Reshaping a nanobody against Pneumocystis prefoldin subunit 6

A tyrosine on a short strand is the landmark of this site on prefoldin subunit 6 from Pneumocystis. Nearby, a proline-bearing loop leads into a second strand, and neighboring helices present a mix of nonpolar and charged side chains. All the structures and shifts in binding described here come from computation, not experiment.

The target sequence is: MSLESKLEKKLNSQLQENKLVQKEFSILENEAVIYKLTGPVLVKQEKSEAILNVEKRLEYIETEIKRLETQIKKHNKTLEEQKLDITKLQNQL

The starting nanobody is: QVQLQESGGGLVQAGGSLRLSCAASGGTSSIIYMAWFRQAPGKAREFAAGIFARYGTTDYEDSVKGRFTISRDNAKNTMYLQMNSLKPEDTAVYYCAALVTLPPGGYVRIDSWNYWGKGTQVTVSS

Modelled complex:
Amino acid sequence: MSLESKLEKKLNSQLQENKLVQKEFSILENEAVIYKLTGPVLVKQEKSEAILNVEKRLEYIETEIKRLETQIKKHNKTLEEQKLDITKLQNQL
Amino acid sequence: QVQLQESGGGLVQAGGSLRLSCAASGGTSSIIYMAWFRQAPGKAREFAAGIFARYGTTDYEDSVKGRFTISRDNAKNTMYLQMNSLKPEDTAVYYCAALVTLPPGGYVRIDSWNYWGKGTQVTVSS
Repeated sequence: MSLESKLEKKLNSQLQENKLVQKEFSILENEAVIYKLTGPVLVKQEKSEAILNVEKRLEYIETEIKRLETQIKKHNKTLEEQKLDITKLQNQL
Repeated sequence: QVQLQESGGGLVQAGGSLRLSCAASGGTSSIIYMAWFRQAPGKAREFAAGIFARYGTTDYEDSVKGRFTISRDNAKNTMYLQMNSLKPEDTAVYYCAALVTLPPGGYVRIDSWNYWGKGTQVTVSS
């Protein structure tokens, strides 16, 4: 498994986790108190800020996945072209 | 599966001290984080102090920092809250809570805490 494939798998896992958080936030009562567990520390979060931060994180992750998929396609095209070139050289010998 | 029982509440004069205990029983090996919450009359239940079960790292709400000390006795499965320099504003029902499942993204809400004690009253008179 290439480094690019490992990174894409990690990003997709993070995407699914953050989508779950967003779904849970959508059913919260207005008075709900949210904390963020950052390492061993609980930090109180304002609900609207927490919702916005998850949205921004989802946008970032989706953009990075699209960028990575484009690079994988480009890399695979280059590899196929190199394989064809090598085959042509081998056939001339 | 986890049961939590608080003790040690009572009436105390301002400037005094009180030590709360929370005895945990049942499937205590699954506990990730233990905390004390408090609920003053007419107010929401709020985090006061917590302790990370594996590493013993502690955290405190700003209004109690320097006055309250959370600790844990692993042999007795008991968490403690030492409350010093008590103020009338510390009057509340104090709840012990345990977290056994890490919520997605690390966002912890009041309903994320899997187990709660019944609470113990702390009253600080002037």

Numbering runs sequentially along each chain, without an antibody scheme. The binder's CDR3 loop pairs its backbone with target Tyr35 and Leu37, while CDR1 and CDR2 meet the stretch from target Pro40 to Leu42. Each step makes replacements in the baseline, the best binder so far, and is judged against it.

Step 1 makes Y107G and R109T in CDR3. Binder Tyr107 lies among target Val21, Phe25, Ile34, Lys36 and Val54, while binder Arg109 forms a salt bridge with target Glu24 and touches Leu28 and Ile34. The pair is predicted to diminish binding greatly. No reliable pose emerges, but glycine has no side chain to fill the space the ring leaves, a plausible cost.

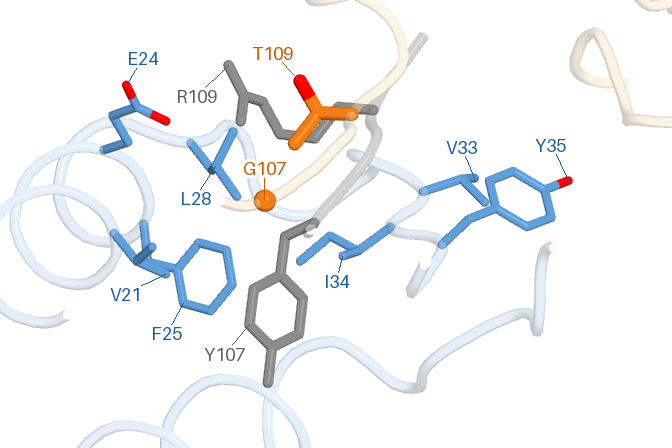
Y107G and R109T are laid onto the earlier pose, with old side chains gray, new ones orange and target residues, including Glu24, Phe25 and Ile34, blue. Throughout, dashed lines are the polar contacts of just the one model drawn; the description keeps to bonds found in a majority of the models.

Step 2 combines V108Q with R109Y. Binder Val108 pairs its backbone with target Tyr35 and rests against Leu42, and binder Arg109 still bridges to target Glu24. The result is computed to be strongly unfavorable. The variant cannot be placed with confidence, though a polar amide beside a leucine and the loss of a salt bridge could both contribute.

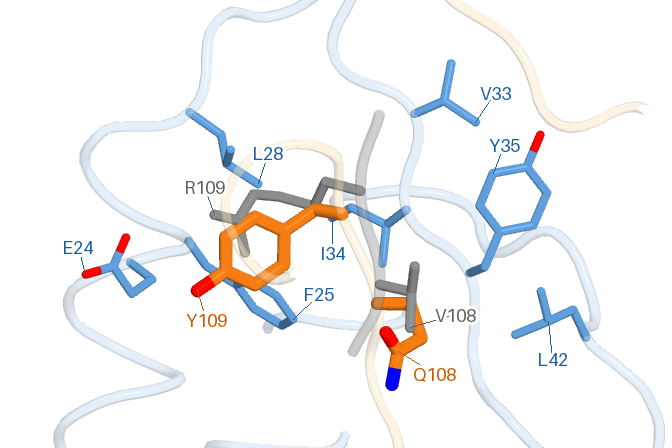
V108Q and R109Y are shown with target Glu24, Tyr35 and Leu42.

Step 3 tries Y107V and W113Q, exchanging the CDR3 tyrosine beside target Phe25 and a tryptophan that touches target Leu42. This is expected to hurt badly. The new contacts are uncertain, but giving up both aromatic side chains probably leaves less nonpolar surface to bury.

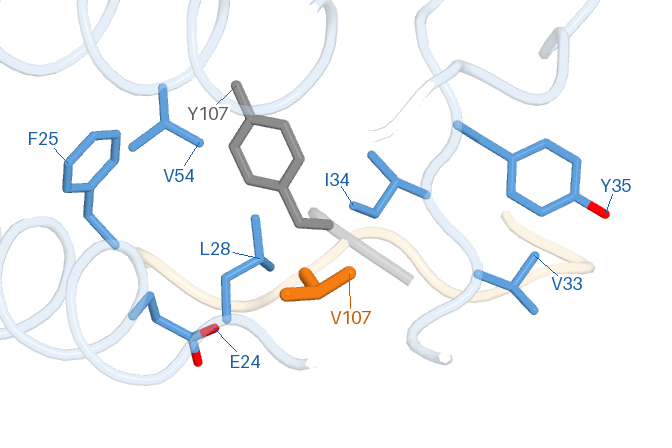
Y107V is shown near target Phe25, Ile34 and Val54.

Step 4 makes T57S in CDR2, where threonine touches target Pro40, and V108L, where valine meets target Tyr35 and Leu42. The pair is predicted to be neutral, so the starting design remains the baseline. Binder Ser57 hydrogen-bonds to the target's Pro40 backbone, and binder Leu108 keeps the strand pairing. Target Leu42 gains contact with binder Asp59 but loses it with positions 108 and 113, so the changes may cancel.

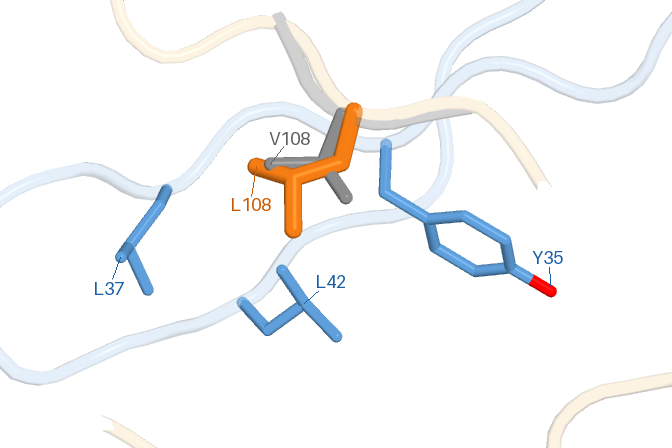
V108L appears beside target Tyr35, Leu37 and Leu42.

Step 5 pairs Y33R in CDR1 with P104G in CDR3. Binder Tyr33 hydrogen-bonds to the backbone of target Pro40 and touches Leu42, while binder Pro104 leans on target Leu20. The replacements are predicted to be deleterious. With no dependable pose, one can only suggest that a charge suits the nonpolar patch poorly or that glycine loosens the loop.

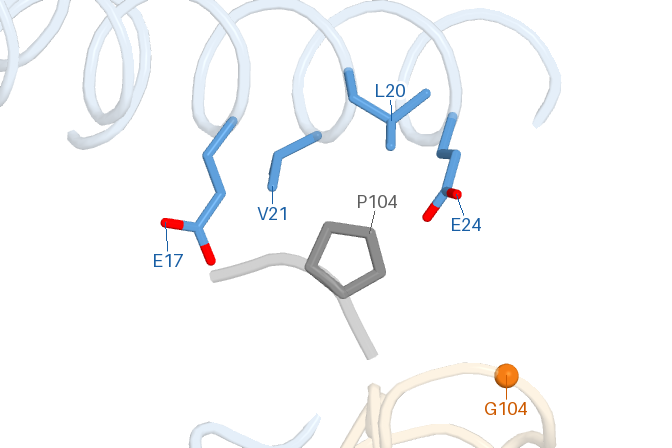
P104G is laid onto the earlier pose near target Glu17, Leu20 and Val21.

Step 6 brings V108L and R109T together, replacing the valine beside target Leu42 and the arginine that bridges to target Glu24. The combination is predicted to boost binding and becomes the baseline. Binder Leu108 holds on to target Tyr35 and Leu42, and binder Thr109 touches target Leu28. Elsewhere, binder Thr57 and Glu61 gain hydrogen bonds to target Pro40 and Tyr35, respectively. The salt bridge appears dispensable, which casts suspicion on Y107G in step 1. The new pair may seat the loop better, but neither replacement can take sole credit.

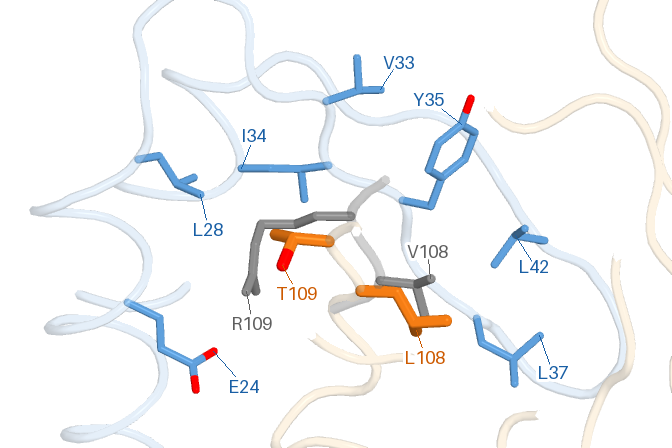
V108L and R109T are shown with target Glu24, Leu28, Tyr35 and Leu42.

Step 7 introduces G105P and L108Q in CDR3. Binder Gly105 only grazes target Lys36, whereas binder Leu108 lies along target Tyr35 and Leu42. Binding is predicted to diminish sharply. No convincing pose results. Proline may forbid a backbone shape that glycine allows, and glutamine again puts a polar group on a nonpolar surface.

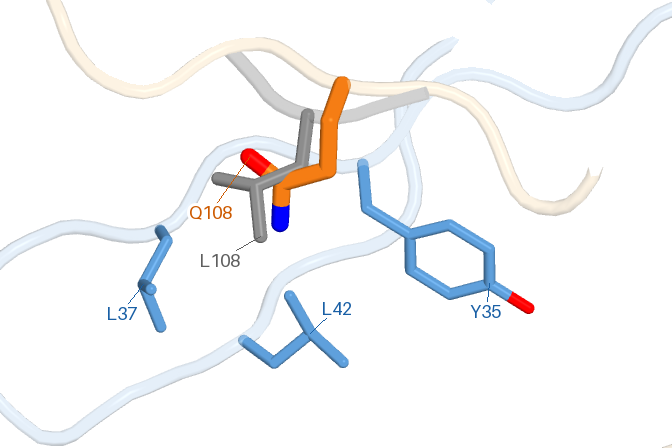
L108Q appears with target Tyr35, Leu37 and Leu42.

Step 8 makes L99M and P104R, also in CDR3. Binder Leu99 brushes target Leu37, and binder Pro104 now rests against target Glu17 and Val21. The outcome is computed to be unfavorable. Binder Met99 finds no lasting contact, while binder Arg104 touches target Glu17 and Leu20 and forms a salt bridge with Glu24. Binder Tyr33, Thr57 and Asp59 each give up an interaction around the target's strands, which may outweigh that gain.

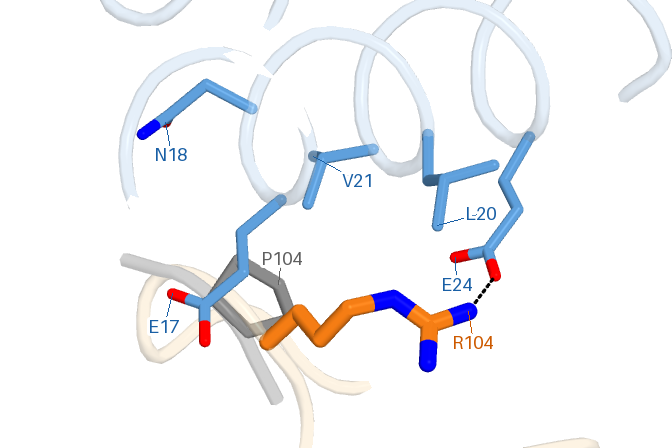
P104R is shown along target Glu17, Leu20 and Glu24.

Step 9 tests F52I and L108I. Binder Phe52, in CDR2, covers target Leu37 and Pro40, and binder Leu108 adjoins target Leu42. These replacements are expected to hurt. Binder Ile52 reaches only target Pro40, and binder Ile108 keeps its backbone pairing but loses target Leu42, as does binder Phe47 in the framework. Isoleucine branches close to the backbone and may fit these surfaces less well.

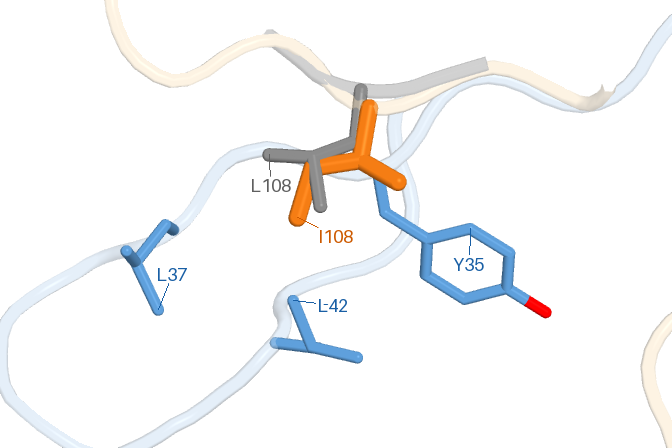
L108I is drawn beside target Tyr35, Leu37 and Leu42.

Step 10 combines F52N, at the ring covering target Leu37 and Pro40, with D111N, at a CDR3 aspartate that has no stable target contact. The pair is predicted to be beneficial, and both are carried forward. Binder Asn52 stays against target Pro40 and hydrogen-bonds to its backbone, while binder Tyr55 and Thr57 close in on the same proline. Binder Asn111 hydrogen-bonds to target Glu24. The gain may come from either new bond or from removing a negative charge near that glutamate.

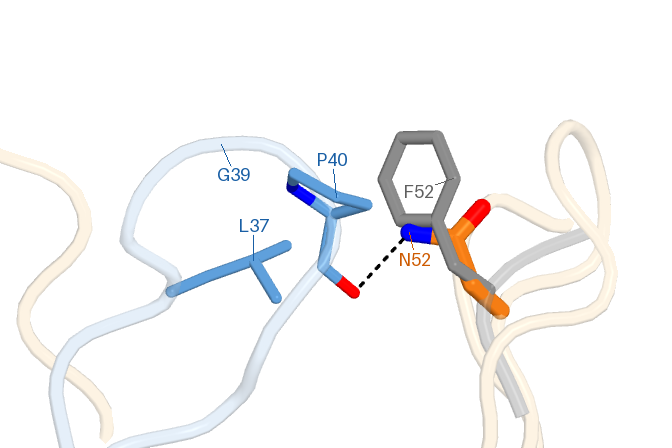
F52N is shown with target Leu37, Gly39 and Pro40.

Step 11 makes L102F and Y107L in CDR3. Binder Leu102 touches target Leu37, and binder Tyr107 sits among target Phe25, Ile34, Lys36, Ala50 and Val54. The change is computed to be unfavorable. Binder Phe102 retains its neighbor, but binder Leu107 keeps only target Phe25 and Lys36. Being nonpolar is probably not enough in this pocket without the reach to fill it.

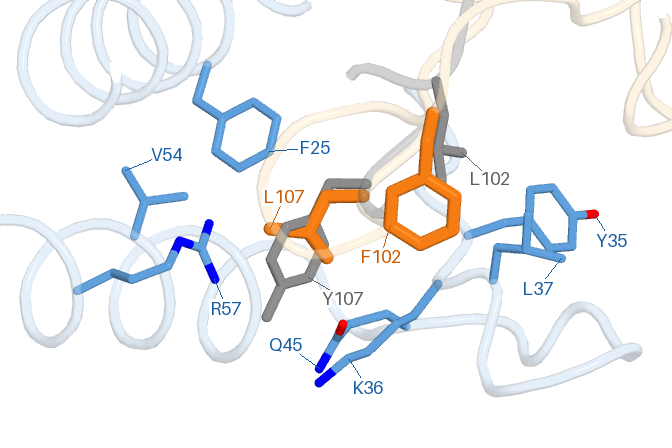
Y107L and L102F appear with target Phe25, Lys36, Leu37 and Val54.

Step 12 tries L102E and P104R, replacing the leucine on target Leu37 and the proline on target Glu17 and Val21. Together they are expected to help, and the variant becomes the baseline. Binder Glu102 has no persistent contact, but binder Pro103 takes up target Leu37. Binder Arg104 lies along target Glu17 and Leu20, and the binder's Gly105 backbone bonds to target Glu17 and Arg57. Given step 8, the arginine's value seems to depend on its context, perhaps through the way the loop settles.

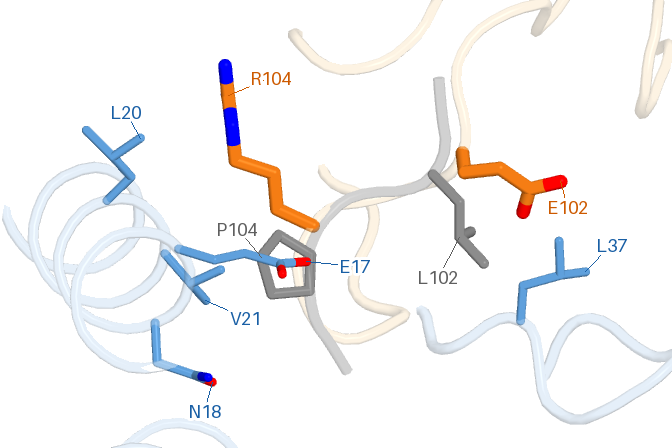
P104R and L102E are shown with target Glu17, Leu20 and Leu37.

Step 13 introduces V100T and P103G in CDR3. Binder Val100 makes no regular contact, and binder Pro103 touches target Leu37. Predicted binding is essentially unchanged, and the baseline stays. Neither new residue engages the target steadily. Contacts with target Leu37 fall away, including the backbone bond from binder Gly106, while new ones with target Val21 and Glu24 may compensate.

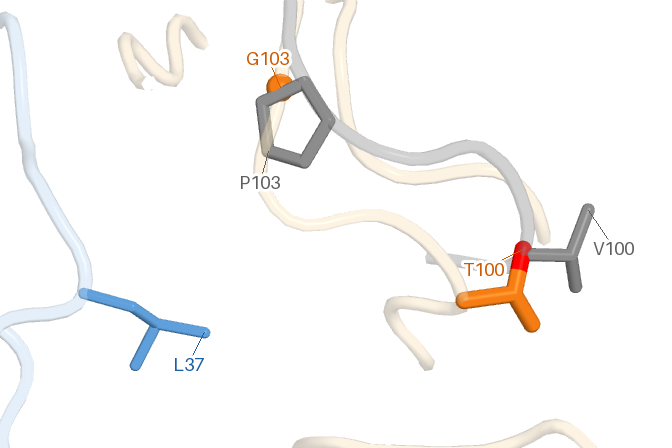
P103G and V100T are drawn with target Leu37.

Step 14 pairs Y107V with T109F. Binder Tyr107 fills the pocket around target Phe25, while binder Thr109 now hydrogen-bonds to target Glu24 and touches Phe25 and Leu28. The pair is predicted to be highly deleterious. Binder Val107 merely skims the pocket. Binder Phe109 spreads over the target helix from Val21 to Leu28 but cannot make the hydrogen bond, so a ring nearby seems no substitute for one in the pocket.

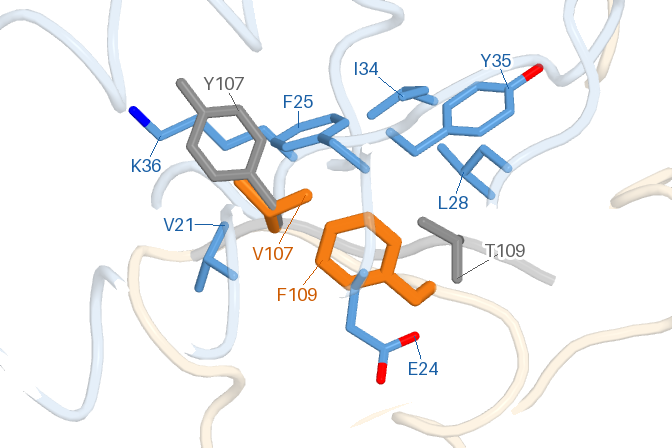
Y107V and T109F appear among target Val21, Glu24, Phe25 and Leu28.

Step 15 makes G106S and Y107D. Binder Gly106 pairs its backbone with target Leu37, next to the tyrosine in the pocket. This is expected to hurt severely. Binder Ser106 preserves the pairing, and binder Asp107 forms a salt bridge with target Arg57 while still touching Val21 and Phe25. The bridge probably cannot repay the lost packing and the cost of placing a charge in nonpolar surroundings.

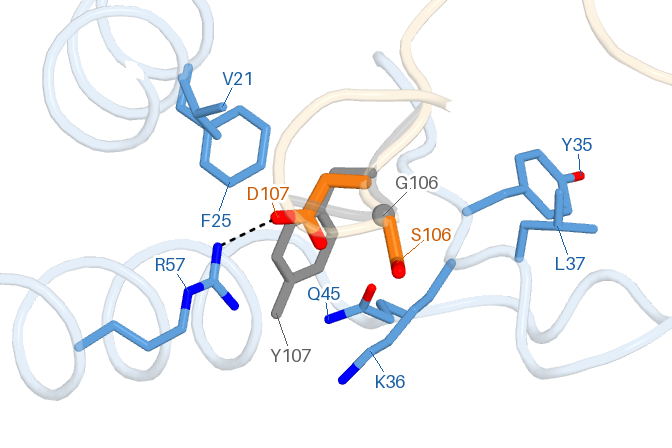
Y107D and G106S are shown with target Phe25, Lys36, Leu37 and Arg57.

Step 16 tests Y107F and L108F, removing the hydroxyl from the pocket tyrosine and enlarging the leucine that lies on target Leu37 and Leu42. The result is computed to be very unfavorable. Both rings keep most of the earlier contacts, although binder Phe107 misses target Val21, binder Pro103 leaves target Leu37, and binder Asn111 loses its bond to target Glu24. These differences do not readily explain so large an effect, and the missing hydroxyl cannot be separated from the added bulk.

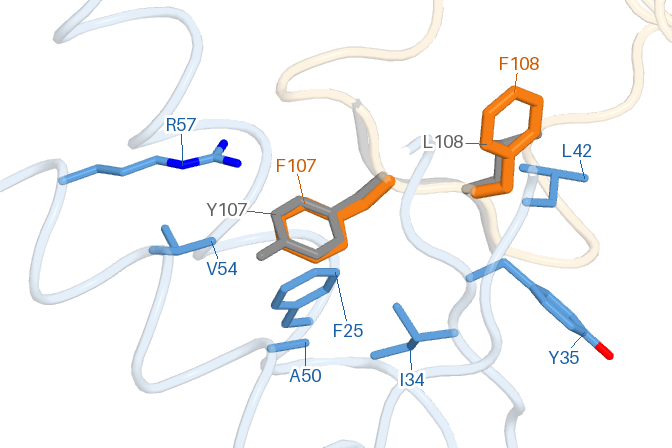
Y107F and L108F appear with target Phe25, Ile34, Tyr35 and Leu42.

Step 17 combines Y33E and Y107I. Binder Tyr33 rests on target Leu37 and Leu42, and binder Tyr107 spans the pocket from target Val21 to Val54. The replacements are predicted to diminish binding steeply. Binder Glu33 hardly reaches the leucines, binder Ile107 loses target Ile34, Ala50 and Val54, and the CDR2 hydrogen bonds to target Pro40 disappear. Both parts of the interface probably suffer.

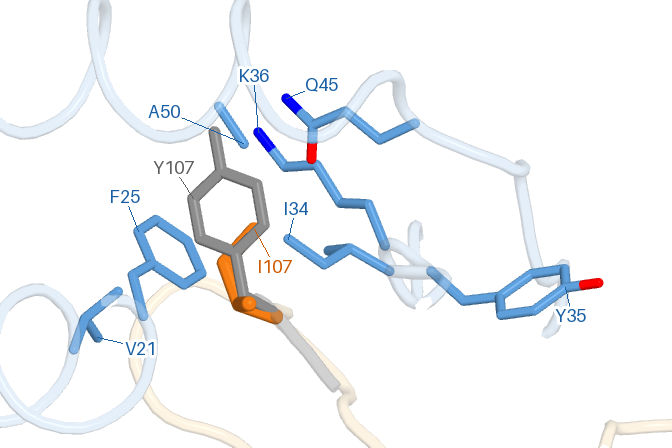
Y107I is shown among target Val21, Phe25, Ile34 and Lys36.

The best design overall is the one from step 12, which carries F52N, L102E, P104R, V108L, R109T and D111N. It is predicted to bind far better than the starting nanobody, and its interface is modelled with confidence.

Its sequence is: QVQLQESGGGLVQAGGSLRLSCAASGGTSSIIYMAWFRQAPGKAREFAAGINARYGTTDYEDSVKGRFTISRDNAKNTMYLQMNSLKPEDTAVYYCAALVTEPRGGYLTINSWNYWGKGTQVTVSS

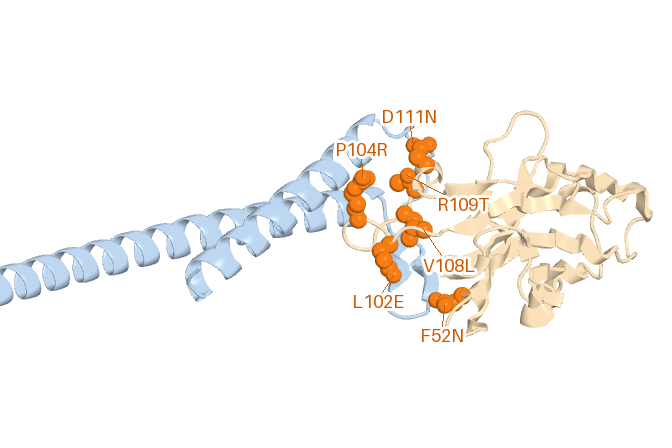
The final complex shows the target in pale blue and the binder in pale orange, with side chains that differ from the start as orange spheres.

The predictions favor a binder whose CDR3 backbone pairs with target Tyr35 and Leu37 and sets Tyr107 into the pocket around target Phe25, Ile34 and Val54. Every variant lacking that tyrosine fares worse, although each also carries a second replacement. Beside it, they favor leucine at binder position 108 against target Leu37 and Leu42, and small, uncharged hydrogen-bonding residues, Thr109 and Asn111, facing target Glu24. Along the helix at target Glu17, they favor binder Gly105, with Arg104 when Glu102 accompanies it.

On the other side of the site, the predictions favor binder Tyr33 over the target's leucines, with binder Asn52 and Thr57 bonding to the backbone of target Pro40. As far as paired replacements can show, they disfavor a smaller or charged residue at binder position 107, glutamine, isoleucine or phenylalanine at 108, proline at 105 and a charge at 33. They also give little reason to trade good nonpolar packing for a new salt bridge.